# Refining a minibinder against signal peptidase I

The minibinder covers a largely hydrophobic, helical surface on signal peptidase I from Bacillales, bordered by loops, a short strand and several basic side chains. All structures and outcomes here are computed predictions, and none comes from a measurement.

Target sequence: MPANLTACYLIKEVIRKQGWVELPAEGTSMYPLIKQGNICRFVPCEAMKLKKGEIILFHTLSGSLVAHRLLSVESLNEQVTYRLKGDTNFGADEPVGQEQLIGKLTSINKGKYRIKLPSLSVHVWSQMILLFPILTVFLRAYLNRRCPNEIYTSSEKN

Starting binder sequence: NEIKEILKFLKEKFKNDEDFKKAIDYVLQAFKKYEDKLDDEEIKFFIEILMLLIKIYDERKKQ

Predicted complex (target, then binder):
Amino acid sequence: MPANLTACYLIKEVIRKQGWVELPAEGTSMYPLIKQGNICRFVPCEAMKLKKGEIILFHTLSGSLVAHRLLSVESLNEQVTYRLKGDTNFGADEPVGQEQLIGKLTSINKGKYRIKLPSLSVHVWSQMILLFPILTVFLRAYLNRRCPNEIYTSSEKN
Amino acid sequence: NEIKEILKFLKEKFKNDEDFKKAIDYVLQAFKKYEDKLDDEEIKFFIEILMLLIKIYDERKKQ
């Protein structure tokens, strides 16, 4: 078993056994809600109860851990897929299957303060980023100027 | 109250940028709807977002 997939299975086991997992954020795909170094808490999720705008921890088929925003849930031929996107990415991720889902975000520890979800201010921000895609363009341009070595359109780990 | 003054300032600062104005108007309407329900941590995040929008606008003007 590839080592990166083994780590994903260990995280799934941790969340199953203790009911939560905390992971440090890397990258900029969910900036400014989640910044590099923030400690994110995830809990088990029921795939059929996930709502648009929630932030979902999943693993890619190559074994990367990613936390991105749910855009939609699609059903085709009795197969359910999840469309997710980083807030600062221009395009959605490759379709995500139910077996790839690990958990949903419930808190962000930013060091000096902690955001617990659900949160009205986070809900407002979530609606802004979903309703005004120009914000993604502005955020990505801003990040490219500040963090040029990290910015290309690839997915970011979380 | 403090947040309302910040939002008023942002709306005036961005009034000639249609895309930012629409986003600011959305935030103003949402804040009026929920203002009595925000806790201290939510206010901190909200202020952080507003300051980021100002910084982004200022940097885009320099382009």

The 63-residue binder meets this surface with its second and third helices. Each variant is made from the working design, the best so far, and compared with it.

1. Given F46L/E59D, binding is expected to be greatly improved. In binder helix 3, Phe46 rests against target Ser121, which the smaller Leu46 only grazes. Asp59 stays against target Tyr142 but trades Glu59's salt bridge to target Arg145 for a backbone hydrogen bond, and pairs with neighbouring Arg146. Binder Ile56 also reaches target Leu139. These modest shifts do not clearly explain so large a gain, and neither substitution can be credited alone. Both enter the working design.

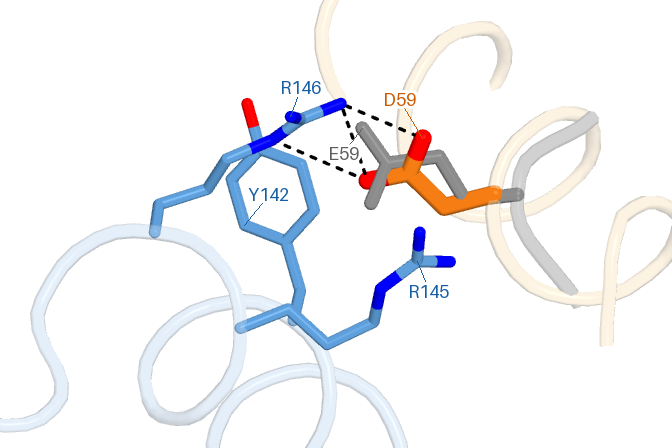
E59D beside target Tyr142, Arg145 and Arg146, with the old side chain in gray, the new one in orange and target residues in blue. Dashes in these pictures mark polar contacts in a single prediction; the description keeps to bonds found in a majority of the models.

2. Variant Y26F/E42D brings a predicted gain in affinity. In binder helix 2, Phe26 keeps the tyrosine's contacts, including target Met128, Leu131 and Phe132. In helix 3, Asp42 hydrogen-bonds to target Ser119 and the Leu120 backbone, as Glu42 does, and now engages both the side chain and backbone of Ser121. A short carboxylate may suit this start of a target helix, although the two substitutions' effects cannot be separated. Both are kept.

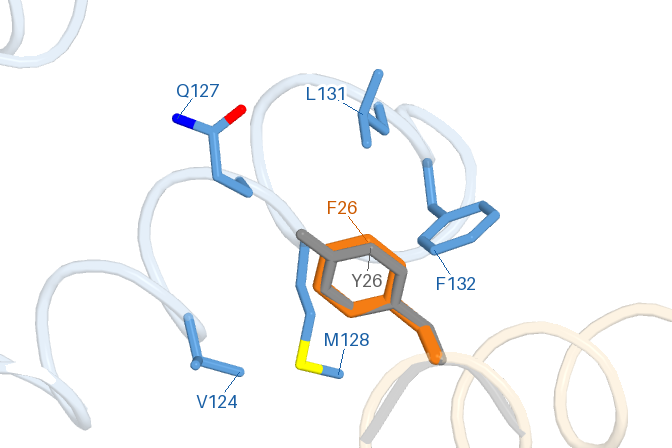
Y26F among target Val124, Gln127, Met128, Leu131 and Phe132.

3. With A23I, predicted binding improves over the working design. Ala23, in binder helix 2, hardly reaches target Met128 and Phe132, whereas isoleucine settles against Phe132 and Leu135. The larger branched side chain probably fills hydrophobic space that a methyl group leaves empty. The substitution is carried forward.

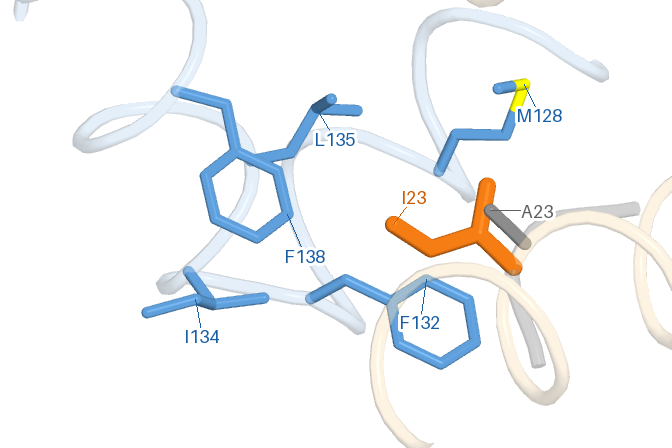
A23I with target Met128, Phe132, Ile134, Leu135 and Phe138.

4. The K44A variant is modelled to bind about as tightly as the working design. In binder helix 3, alanine touches target Tyr113 just as lysine does, suggesting that the long chain and its charge add little. The binder keeps Lys44.

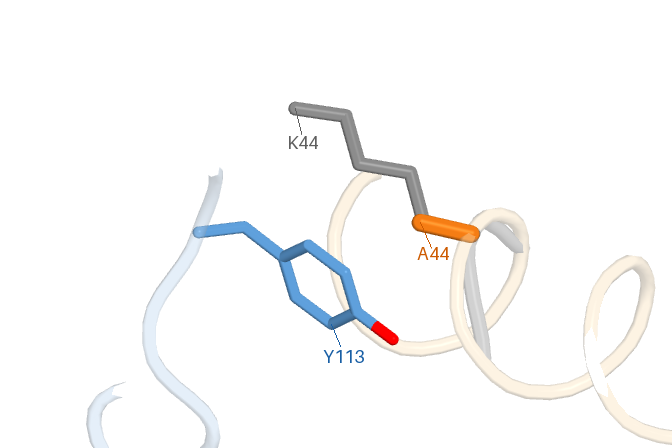
K44A next to target Tyr113.

5. Given D19N/K55E, binding is expected to be essentially unaltered. Asn19 in binder helix 2 lies against target Ile134 and Phe138, like the aspartate it replaces. Glu55 in helix 3 adds a hydrogen bond to target Tyr142 and a salt bridge to Arg146, but such bonds may only repay the cost of displacing water. Neither substitution is adopted.

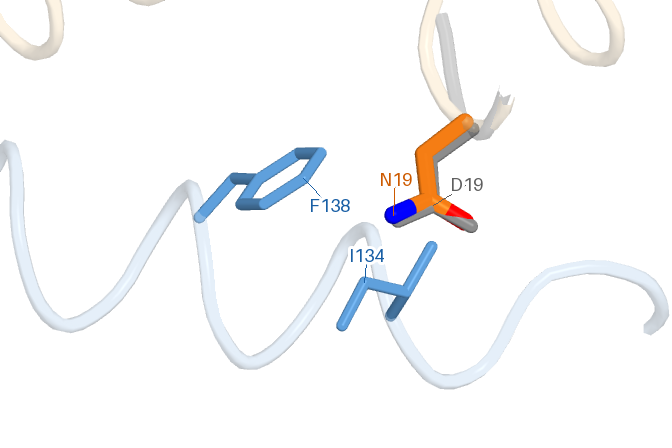
D19N beside target Ile134 and Phe138.

6. Variant F45A/Q63M shows a computed loss in affinity. Phe45, in binder helix 3, nestles among target Leu33, Lys110, Ile115, Ser121, Val122 and Trp125, while alanine merely brushes Ser121. The salt bridge from binder Glu48 to target Lys35 also disappears. Met63, at the binder's end, gains contact with target Arg145. The emptied pocket is the likelier cause of the loss, though it is not tested alone. The pair is dropped.

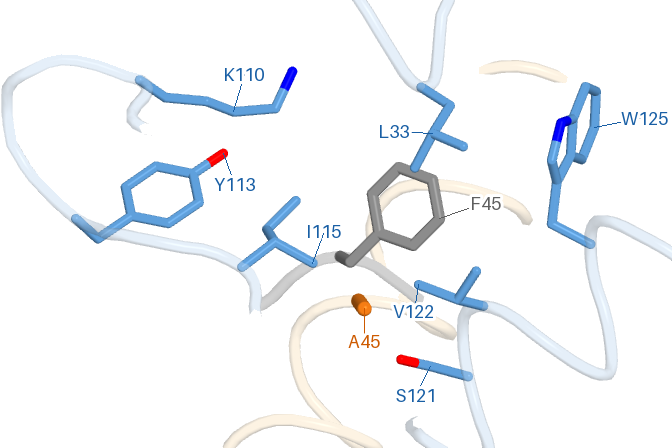
F45A with target Leu33, Lys110, Tyr113, Ile115, Ser121, Val122 and Trp125.

7. With F26K/D59E, predicted binding deteriorates. Binder Lys26 still reaches target Leu131 and Phe132 but gives up the ring's contacts with Gln127 and Met128. Binder Glu59 keeps the same partners as Asp59, including both target arginines. Suspicion therefore falls on position 26, where a flexible, charged chain replaces a flat ring on a mostly nonpolar patch. The working design stands.

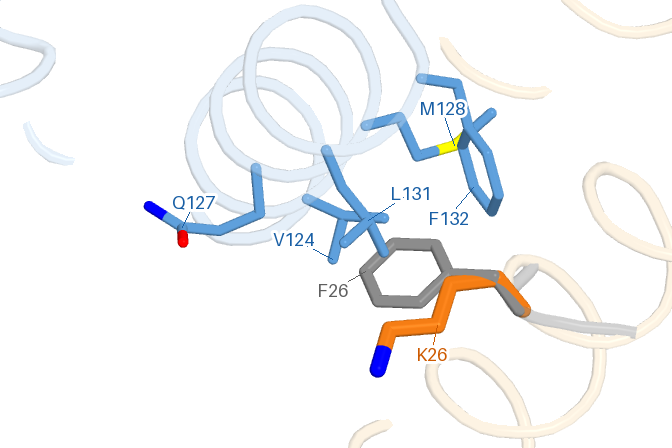
F26K among target Val124, Gln127, Met128, Leu131 and Phe132.

8. The complex with the K22R/K37R variant is predicted to be about as tight as that of the working design. In binder helix 2, Arg22 leans on target Phe132 and Arg37 on target Leu120, which the lysines only skim. These added contacts seem too peripheral to matter, and both lysines stay.

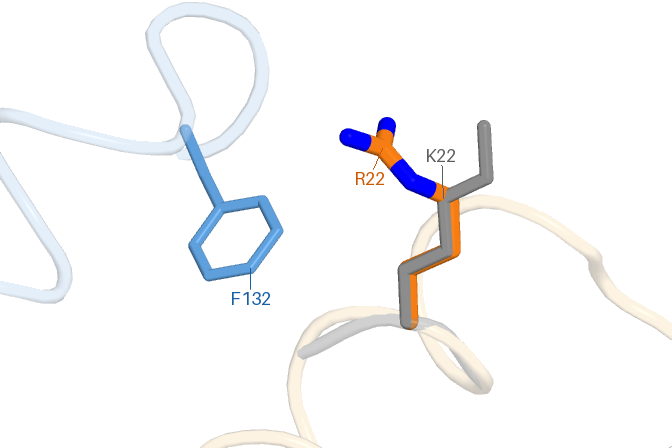
K22R next to target Phe132.

9. Given L53Y/I56D, binding is expected to be sharply diminished. In binder helix 3, Tyr53 reaches target Leu135 and Phe138, where leucine makes little contact. Asp56 forms a salt bridge with target Arg145 but loses isoleucine's contact with Leu139, and binder Lys55 ends up near the like charge of target Arg146. Burying a carboxylate beside target Phe138 and Tyr142 is probably costly, and the bulky tyrosine may contribute. Neither is retained.

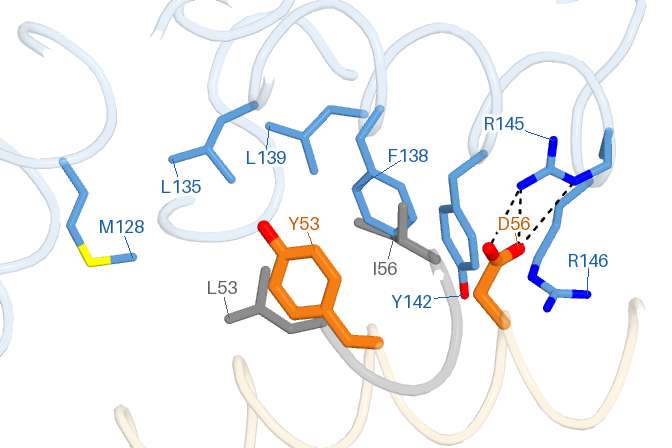
L53Y/I56D with target Met128, Leu135, Phe138, Leu139, Tyr142, Arg145 and Arg146.

10. Variant I49R/L52N gives a large predicted loss in affinity. In helix 3 of the working design, Ile49 lies against target Trp125 and Met128, and Leu52 against target Tyr31, Pro32 and Tyr142. The variant cannot be placed reliably on the target, so its contacts are unknown. Charged and polar side chains plausibly disrupt this hydrophobic centre. Both substitutions are discarded.

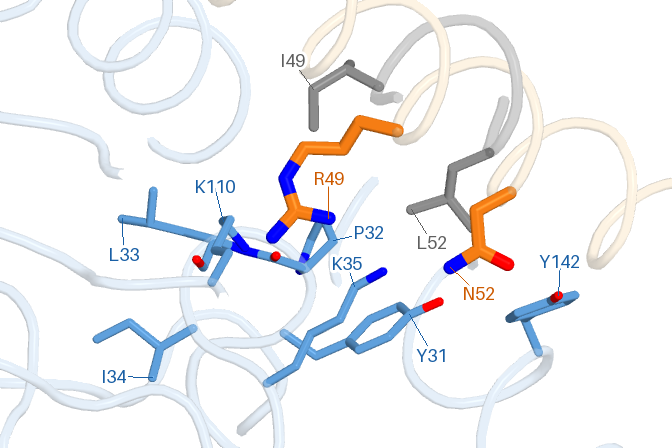
I49R/L52N laid onto the working design's pose, with target Tyr31, Pro32, Leu33, Lys35 and Tyr142.

11. With F31Y/K55E, computed binding holds roughly steady. Position 31 in binder helix 2 makes no lasting target contact with either ring. Binder Glu55 again hydrogen-bonds to target Tyr142, which lysine already touches, and again there is no evident benefit. The working design is unchanged.

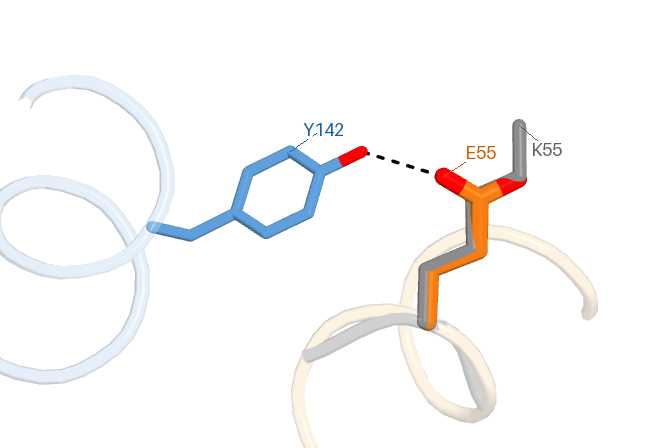
K55E beside target Tyr142.

12. The D42Y/K55F variant is modelled to bind far less tightly than the working design. No trustworthy arrangement of the complex emerges, so only the old helix 3 contacts offer clues. Tyrosine is unlikely to reproduce Asp42's compact hydrogen bonding to target Ser119, Leu120 and Ser121. A penalty from placing phenylalanine by target Tyr142 cannot be excluded. Neither substitution goes forward.

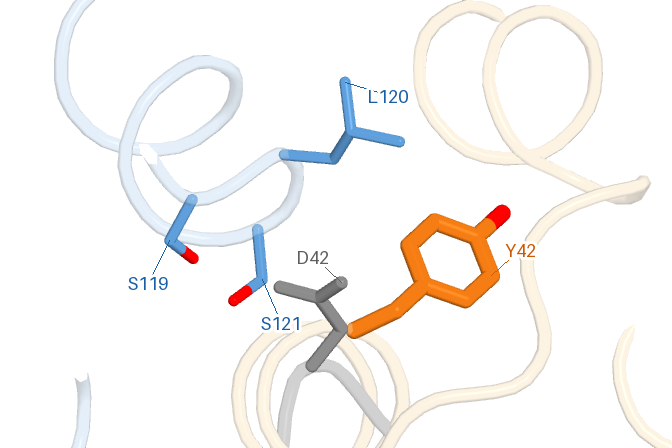
D42Y laid onto the working design's pose, with target Ser119, Leu120 and Ser121.

13. Given R60M, binding is expected to be much the same. Near the end of binder helix 3, both arginine and methionine rest on target Phe138. That contact apparently needs no positive charge, since a long neutral chain serves equally well. The binder keeps Arg60.

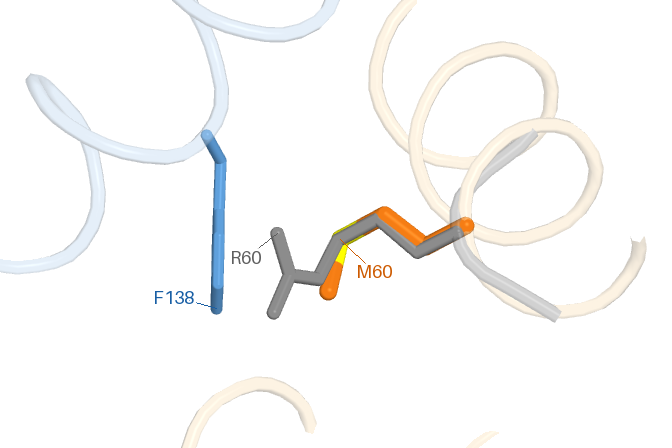
R60M next to target Phe138.

14. Variant L7I/K44A yields no appreciable change in predicted affinity. Position 7 lies in binder helix 1 and has no consistent target contact before or after. Binder Ala44 once more preserves the contact with target Tyr113, in line with its neutral showing alone. Neither is taken up.

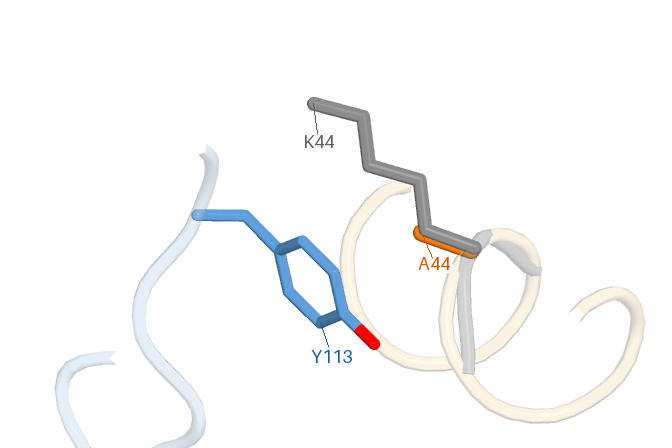
K44A with target Tyr113.

15. With E48Q/I56T, modelled binding weakens relative to the working design. In binder helix 3, Gln48 keeps the hydrogen bond to target Tyr113 but, being neutral, loses the salt bridge to Lys35. The smaller, more polar Thr56 still meets target Phe138 and Tyr142 but falls short of Leu139. Either loss could be responsible, and the pair is set aside.

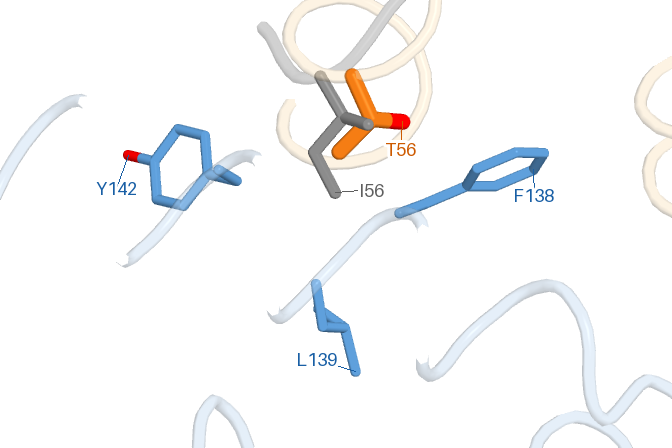
I56T beside target Phe138, Leu139 and Tyr142.

16. The complex with the D42E/L53N variant is predicted to be less tight than that of the working design. In binder helix 3, Glu42 returns to its starting contacts, giving up aspartate's side-chain hydrogen bonds to target Ser121. Asn53, like leucine, scarcely meets target Met128 and Leu135. The result fits a preference for aspartate at position 42, but asparagine could also destabilise the binder's helix. Both are rejected.

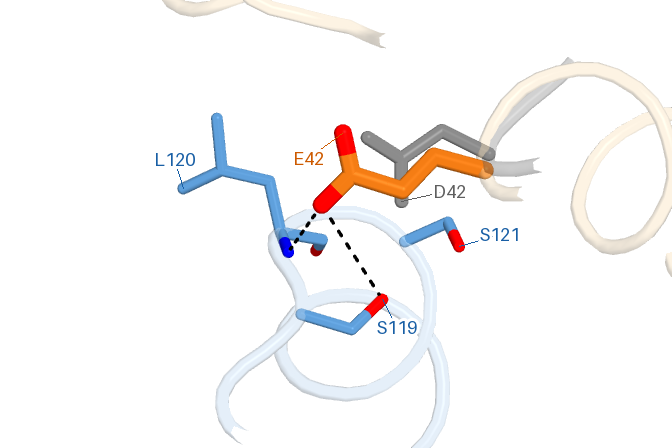
D42E with target Ser119, Leu120 and Ser121.

The best design overall is variant 3, which carries A23I/Y26F/E42D/F46L/E59D. It is predicted to bind far better than the starting design, and its interface is modelled with confidence.

Final binder sequence: NEIKEILKFLKEKFKNDEDFKKIIDFVLQAFKKYEDKLDDEDIKFLIEILMLLIKIYDDRKKQ

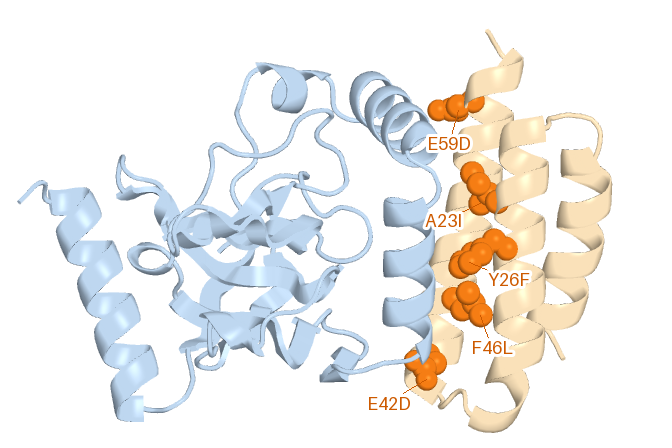
The final complex, with the target in pale blue, the binder in pale orange and the side chains that differ from the start as orange spheres.

Against this target, the predictions favor a continuous hydrophobic face across two binder helices. Helix 2 offers branched Ile23 and aromatic Phe26 to the patch around target Phe132. Helix 3 sets the ring of Phe45 into the pocket by target Trp125, followed by aliphatic Ile49, Leu52 and Ile56. Acidic binder residues hold the edges: short Asp42 by target Ser119 and Ser121, Glu48 by target Lys35, and an acid at position 59 by target Arg145 and Arg146. Only the benefit of Ile23 is isolated; the other preferences, like the retention of Leu46, rest on paired substitutions.

The predictions favor avoiding charged, polar or much smaller side chains within that hydrophobic face, and longer or bulkier ones at binder position 42. The substitutions tried at binder positions 7, 19, 22, 31, 37, 44 and 60, and glutamate at 55, make little predicted difference, even where they add contacts.